The target was 4a-hydroxytetrahydrobiopterin dehydratase from unclassified Pelagibacteraceae.

Target sequence (residues written without a prefix): MEDWPKDQQGRLSKVFTFKNYRKSFAFVSQVAMLAEKKNHHPEIILDYGKVTISLISHDVQKITERDLELATQIDKIYSA

Starting antibody Fv (heavy chain H: and light chain L:, each numbered sequentially): VH: QVQLVQSGAEVKKPGASVKVSCKASGYTFTTSLIHWVRQAPGQGLEWMGWIDFDDGDTNYTQMFQGRVTMTRDTSISTAYMEVSRLRSDDTAVYYCARYYYDSSTLTLGLVWGKGTTVTVSS VL: QSALTQPPSASGSPGQSVTISCTGTSSDVENLDYVSWYQQHPGKAPKLMIYEESERSSGVPDRFSGSKSGNTASLTVSGLQAEDEADYYCSSLNNDDQRVFGGGTKLTVL

Predicted starting complex, target first:
């Protein structure tokens, strides 16, 4: 599994691909529920067959351990 | 593999300052934050704050606000932590630490320097 | 005094299980947010064992497990081995998202 590259805004940003919109939406739903449980909310962009997740800790505008922890869980959801 | 190499032990008198270095080697950067943690002899761990290696921003605990200064030199991949107006209770081992993402196991890791012993005595 | 309370010591015999508690005692940490556990052998830097209450860090054997219930987090070491003798610290983020450590627990393997 690739590391999460930084985007031009300095966020951890990763693109996840899927066969169709239904699978992409299911992934978004799982990530959204995880974000609610952890009270830490990424930007989620849903396209057909593609989901882009971007992480940053807004209170300090930095990539903190909270972002890394959430990234590990998001990758586990995708790999399952 | 990421390594954090810290400067050697320091002996200081009360009222002086100490500057500890932490050089990152290896190439894996999922976060630019470098954390500093200290441990007094026979005592527990105390988080001091972090510096963002990319832009130099800092976040200090209230206990250290006004006495701690964290800086970095990007040209040599080195972060610094300085404590001023040293007291005897600043005697401790000072660690730098950095989180990393282990993509092979999908887990969070934390790399520590070996620590720098600072002794404050008259 | 640490806002995260740990017992100062714990002990067990080889092959047994030991559980170390970590309790948030102030309003700043009582909800226990992003709990981590660290192992520290004498003269060594700490090692991250558990993060986010129950997730094992890379290379940590599965006999180390973490959990949280209410204002108390727990580290359980099963199948105790001699090398598990060390100091163990918990940590939590406070309301300002700064990390606070517990006072530590010295684990002795009898």
């Amino acid at each position: 599994m690739e590391d999460w590259p930084k985007d031009q805004q300095g966020r951890l940003s990763k693109v996840f691909t899927f066969k169709n919109y239904r699978k992409s939406f299911a992934f978004v739903s799982q990530v959204a529920m995880l974000a609610e449980k952890k009270n830490h909310h990424p930007e989620i962009i849903l396209d057909y067959g593609k989901v882009t997740i971007s992480l940053i800790s807004h209170d300090v505008q930095k990539i903190t351990e909270r972002d890394l922890e959430l990234a590990t869980q998001i990758d586990k959801i995708y790999s399952a | 593999q990421v390594q954090l190499v810290q400067s050697g032990a320091e002996v200081k008198k009360p009222g002086a300052s100490v500057k500890v270095s932490c050089k990152a080697s290896g190439y894996t950067f999922t976060t630019s934050l470098i954390h500093w943690v200290r441990q007094a002899p026979g005592q527990g761990l105390e988080w001091m704050g972090w510096i963002d290696f990319d832009d130099g921003d800092t976040n200090y605990t209230q206990m250290f606000q006004g006495r701690v200064t964290m800086t970095r030199d990007t040209s040599i991949s080195t972060a610094y932590m300085e404590v001023s107006r040293l007291r005897s209770d600043d005697t401790a081992v000072y660690y730098c630490a950095r989180y990393y993402y282990d993509s092979s196991t999908l887990t969070l890791g934390l790399v520590w320097g070996k620590g720098t012993t600072v002794t404050v005595s008259s | 005094q640490s806002a995260l309370t740990q017992p100062p010591s714990a002990s067990g015999s080889p092959g047994q299980s030991v559980t170390i508690s970590c309790t948030g005692t102030s309003s700043d940490v009582e909800n226990l947010d992003y709990v981590s556990w660290y192992q520290q052998h004498p003269g060594k830097a700490p090692k991250l064992m558990i993060y986010e209450e129950s997730e094992r860090s890379s290379g940590v054997p599965d006999r180390f497990s973490g959990s949280k219930s209410g204002n108390t987090a727990s580290l359980t070491v099963s199948g105790l081995q001699a090398e598990d003798e060390a100091d163990y610290y918990c940590s939590s983020l406070n309301n300002d998202d700064q990390r606070v450590f517990g006072g530590g627990t010295k684990l002795t393997v009898l």

All structures and outcomes here came from computer prediction, not measurement, and real binding may differ.

## Trial 1

The first changes were H:S32G, H:L106F and L:R99N. H:S32 had grazed K6, H:L106 had rested on M1, D75 and K76, and L:R99 had formed a salt bridge with E65.

Introducing them was predicted to lower binding, so the starting design remained the parent, the best design so far. The glycine made no steady contact, the phenylalanine traded M1 for S79, and the asparagine hardly reached E65. H:T31 also lost its hydrogen bond to the I63 backbone. Any of these could have contributed.

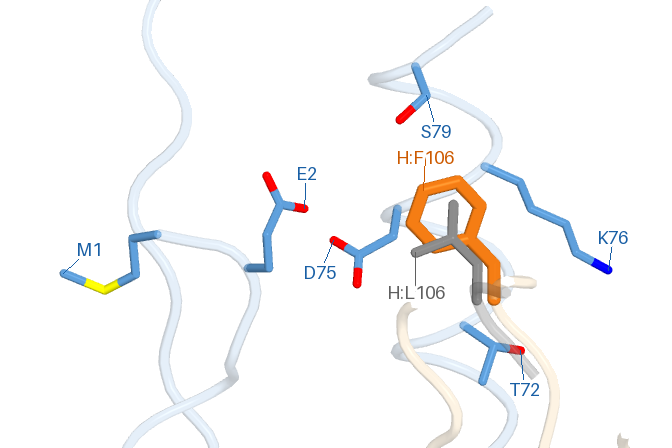
H:L106F near M1, D75, K76 and S79, with the old side chain gray, the new one orange and target residues blue. In every panel, a dashed line is a polar contact in that particular model; the text counts only contacts that most of the models share.

## Trial 2

H:T107S removed a methyl group from a CDR-H3 residue that only brushed T72.

Against the parent, it was computed to be about equivalent and was not kept. Serine brushed T72 too, suggesting that the methyl did little.

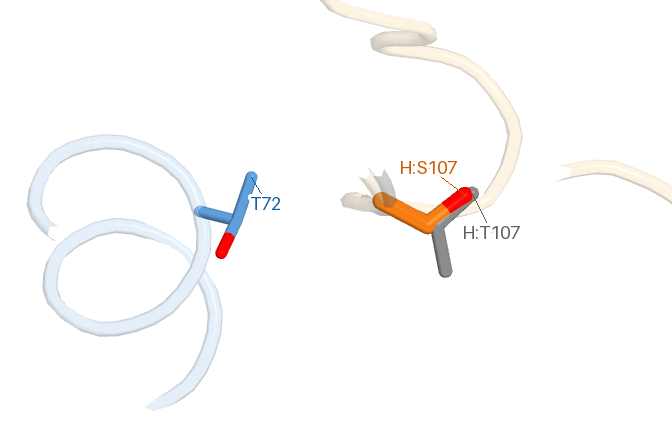
H:T107S beside T72.

## Trial 3

H:D57R reversed a CDR-H2 charge paired with K62, while L:Y34E replaced a CDR-L1 ring lying against R66 and E69.

The way I see it, this was a large predicted loss for binding. No reliable complex emerged. Arginine near K62 and glutamate near E69 could each have caused repulsion.

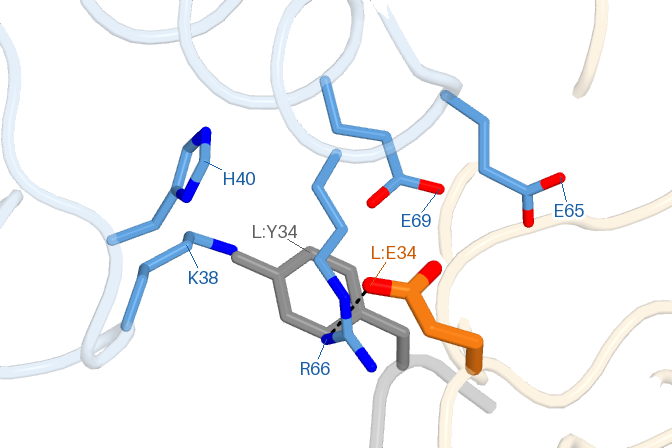
L:Y34E near E65, R66 and E69.

## Trial 4

H:S103D altered a residue just touching M1 and D3, and L:Y34Q replaced the tyrosine against R66 and E69.

Introducing the pair was expected to weaken binding. The aspartate only grazed M1. The glutamine kept R66 and hydrogen-bonded to E69, but L:L93 lost touch with R66. Perhaps a polar arm covered this patch less well than a ring.

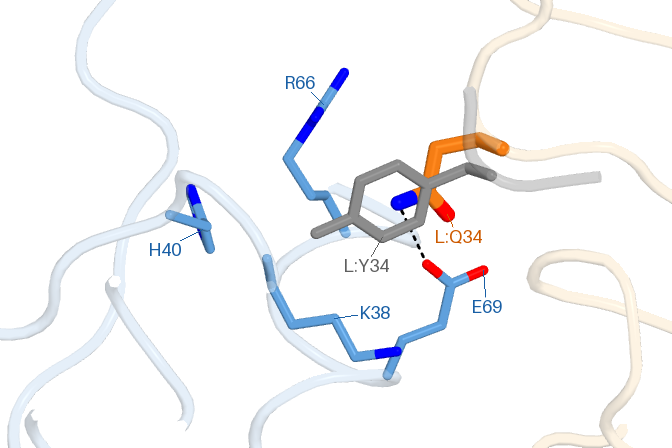
L:Y34Q near R66 and E69.

## Trial 5

H:Y101F removed the hydroxyl from a CDR-H3 tyrosine that sat against W4 and T72 and hydrogen-bonded to D75.

Compared with the parent, predicted binding was far worse, and the model found no convincing placement. A ring here may have needed its hydroxyl to sit beside D75, though there were no contacts to confirm that.

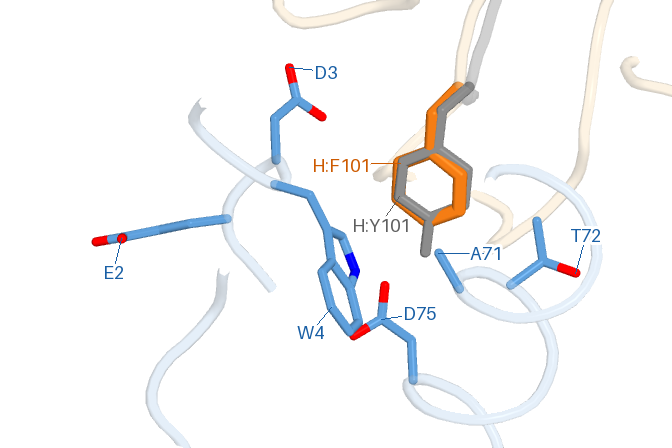
H:Y101F near W4, T72 and D75.

## Trial 6

H:L33A shortened a CDR-H1 leucine touching K62 and T64. H:N59L replaced an asparagine at the edge of V60.

To my eye, the pair was a heavy loss for modelled binding. The binder's position became uncertain. Alanine may have left a gap over the target loop, but the new leucine could also have interfered.

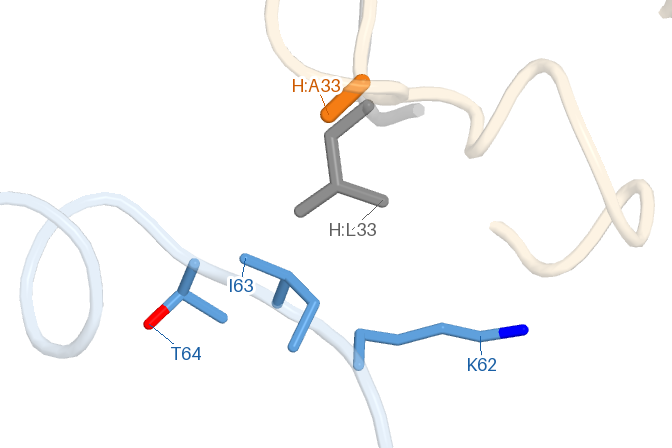
H:L33A near K62, I63 and T64, with the variant laid onto the parent's pose.

## Trial 7

H:D57R was paired with L:E55K in CDR-L2. The original acids had formed salt bridges with K62 and K76, respectively.

Introducing these changes was predicted to lower binding sharply, and no dependable structure resulted. Both put positive charge where a target lysine had been, making repulsion a likely cause.

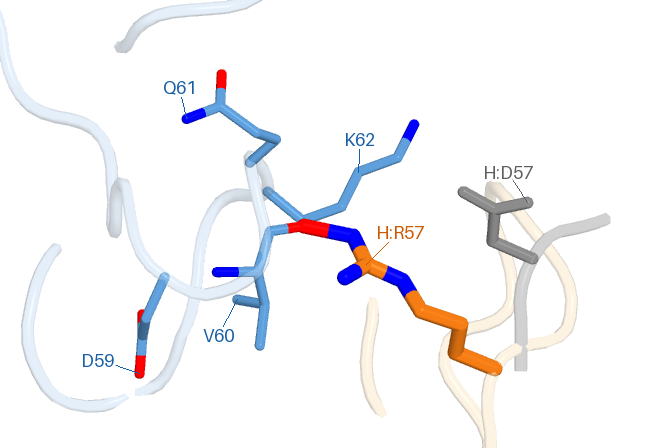
H:D57R near V60 and K62.

## Trial 8

H:D57W and L:E55Y replaced the same partners of K62 and K76 with aromatic rings.

Next to the parent, computed binding was worse. The tryptophan lay against K62 and the tyrosine against Q73, but both salt bridges were gone. Neutral rings seemed less disruptive than reversed charges, yet still inferior to the acids.

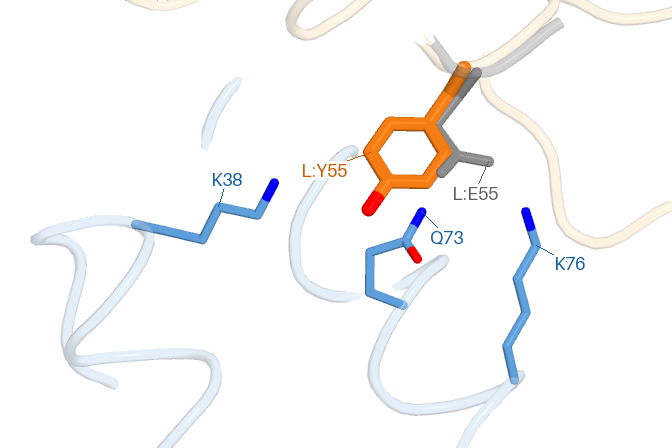
L:E55Y near Q73 and K76.

## Trial 9

H:D52Q neutralized another salt-bridge partner of K62, and H:L106W enlarged the leucine on M1, D75 and K76.

As I read it, this was a predicted loss for binding. The glutamine hydrogen-bonded to the I63 backbone, while the tryptophan bonded to S79 and left M1. As in trial 1, H:T31, H:L33 and H:W50 all lost contacts, so a bulky ring at H:106 may have nudged the heavy chain.

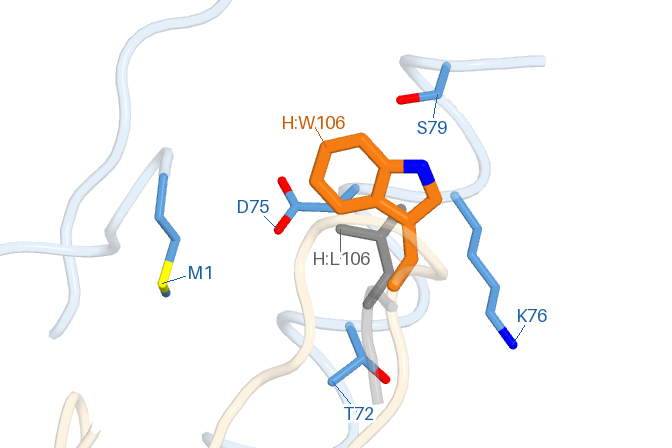
H:L106W near M1, D75, K76 and S79.

## Trial 10

L:Y51H changed a framework tyrosine that leaned on E69.

Introducing it was predicted to raise binding, and this design became the parent. Histidine kept the contact and added a hydrogen bond to E69. Its smaller ring probably placed a donor within easier reach of the carboxylate.

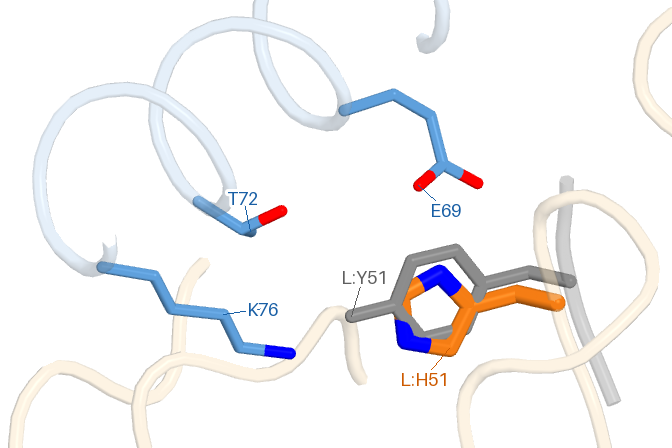
L:Y51H near E69, T72 and K76.

## Trial 11

Next came H:S32Y, H:D52Y and L:D97Y. H:S32 had scarcely touched K6, and H:D52 had paired with K62. L:D97, in CDR-L3, had paired with R66 while sitting near the like-charged D59.

Against the parent, computed binding was better, and all three were carried forward. H:Y32 settled against K6, L12, I63 and L68. H:Y52 covered K62 and I63, taking over the backbone hydrogen bond from H:T31. L:Y97 lay on D59 and R66. Added burial and relief of repulsion plausibly outweighed two lost salt bridges, though no single change could be credited.

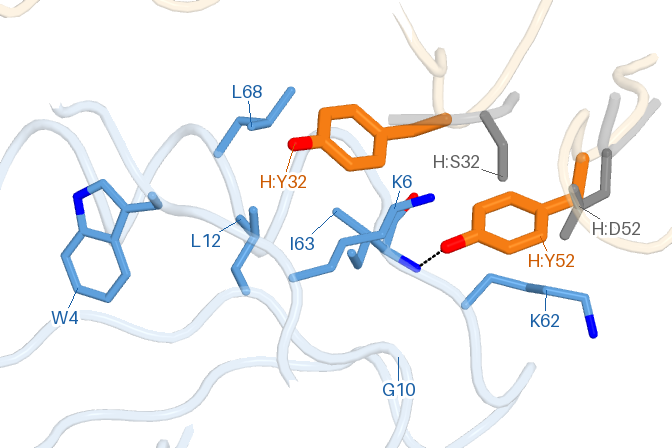
H:S32Y and H:D52Y near K6, L12, K62, I63 and L68.

## Trial 12

H:Y32L and H:Y52L replaced the rings covering K6, L12, K62, I63 and L68. H:L106P replaced the leucine on D75 and K76.

The way I see it, these were a major predicted loss for binding. H:L32 made no lasting contact, H:L52 touched I63 without the hydrogen bond, and the proline sat on K76 and S79. H:Y101 also left W4 and T72. Leucine likely lacked tyrosine's reach, and proline may have distorted CDR-H3.

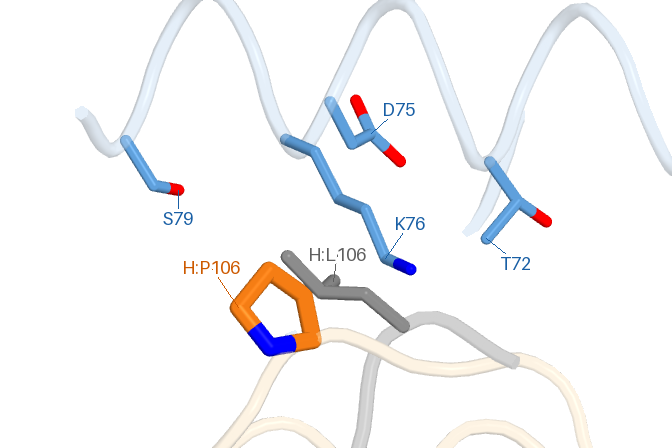
H:L106P near D75, K76 and S79.

## Trial 13

H:W50L shrank a CDR-H2 tryptophan resting on V60.

Introducing it was expected to reduce binding. Leucine did not hold the target, H:Y52 lost I63, and H:Y101 lost W4. The large ring may have helped position its neighbours.

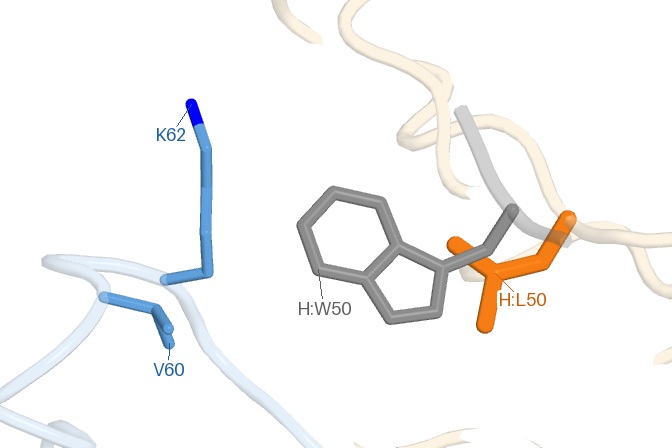
H:W50L near V60 and K62.

## Trial 14

H:Y101E replaced the tyrosine that touched W4 and T72 and hydrogen-bonded to D75.

Relative to the parent, predicted binding was much worse. Glutamate lost W4 and put negative charge beside D75, while H:Y32 slipped off K6 and I63. Repulsion and lost hydrophobic contact were the likely causes.

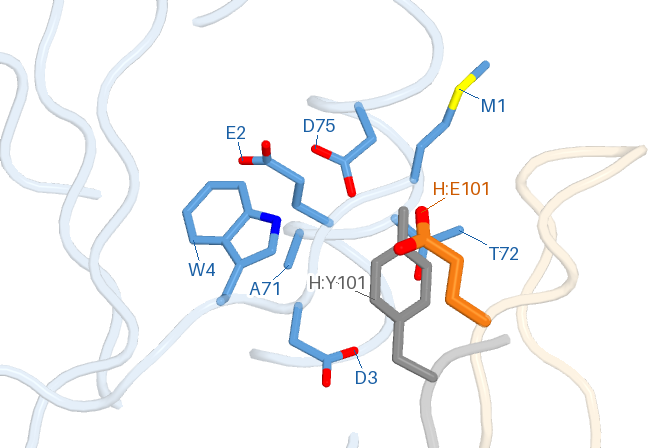
H:Y101E near W4, T72 and D75.

## Trial 15

H:L33F enlarged the leucine on T64, and H:Y99K replaced a CDR-H3 tyrosine lying on E65.

In my view, this was a steep loss for modelled binding. The phenylalanine touched I63, T64, E65 and L68, and the lysine formed salt bridges with E65 and E69. However, H:Y32 lost K6 and I63, and H:Y52 lost K62. The new contacts apparently came at the expense of the existing fit.

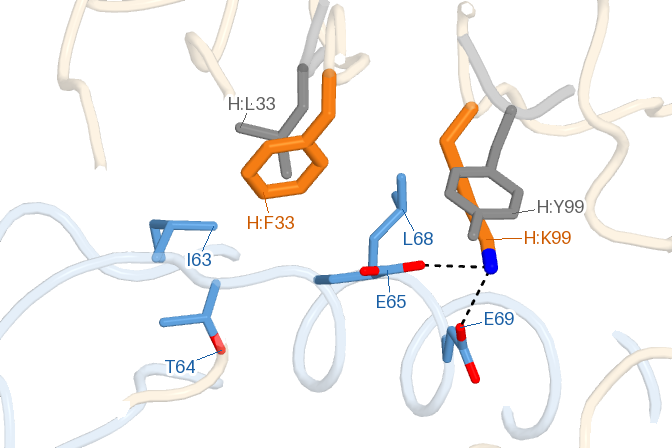
H:L33F and H:Y99K near T64, E65, L68 and E69, with the parent laid onto the new pose.

## Trial 16

H:Y101M replaced the tyrosine against W4, T72 and D75, while L:L93E replaced a CDR-L3 leucine touching R66.

Introducing both was predicted to strengthen binding, and they were kept. Methionine gave up D75 but nestled among W4, L12, L68 and T72. The glutamate formed a salt bridge with R66, despite lying near E65, which lost its bridge to L:R99 and gained a hydrogen bond from H:H35. A flexible hydrophobic chain may have fitted where phenylalanine could not, though the new charge pair may also explain the gain.

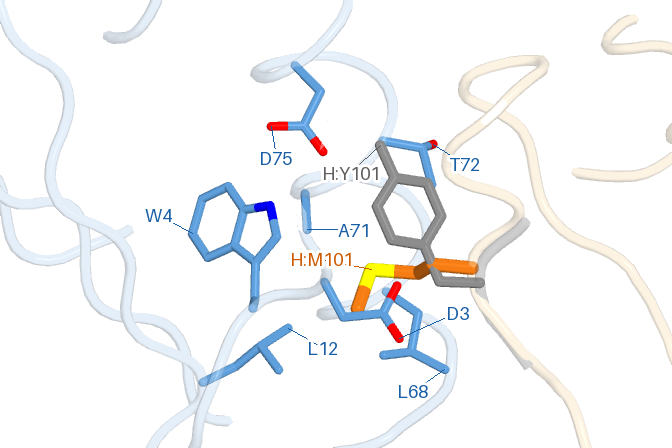
H:Y101M near W4, L12, L68 and T72.

## What the target wants

The best design carried H:S32Y, H:D52Y, H:Y101M, L:Y51H, L:L93E and L:D97Y, and was predicted to bind far better than the start.

Final sequence: VH: QVQLVQSGAEVKKPGASVKVSCKASGYTFTTYLIHWVRQAPGQGLEWMGWIYFDDGDTNYTQMFQGRVTMTRDTSISTAYMEVSRLRSDDTAVYYCARYYMDSSTLTLGLVWGKGTTVTVSS VL: QSALTQPPSASGSPGQSVTISCTGTSSDVENLDYVSWYQQHPGKAPKLMIHEESERSSGVPDRFSGSKSGNTASLTVSGLQAEDEADYYCSSENNDYQRVFGGGTKLTVL

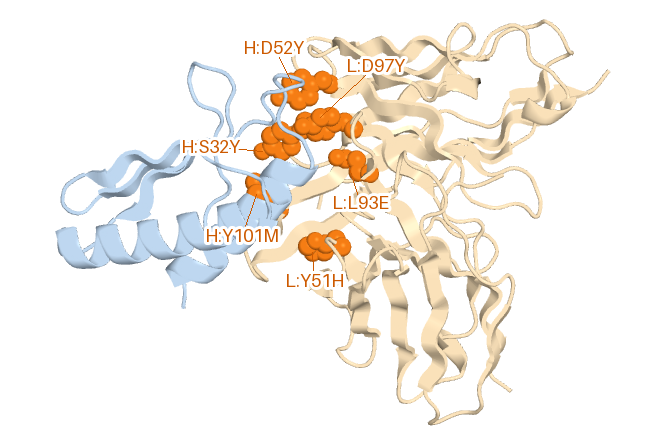
The final complex, with the target pale blue, the binder pale orange and side chains differing from the start as orange spheres.

The predictions favored covering the hydrophobic patch around W4, L12, I63 and L68 with tyrosine at H:32 and methionine at H:101. Along the loop from D59 to T64, they favored aromatics at H:50, H:52 and L:97. Around these, the preferred design set acids against positive charges: H:D54 with K6, H:D55 and H:D57 with K62, L:E52 with K38, L:E55 with K76 and L:E93 with R66. E69 suited a hydrogen-bonding histidine at L:51 alongside L:Y34.

The clearest changes to avoid, each tested alone, were phenylalanine or glutamate at H:101 and leucine at H:50. Evidence from combined changes also argued against positive charges facing target lysines, and against replacing H:L33, H:L106 or L:Y34. Extra contacts were not enough when they came with a loss of the surrounding fit.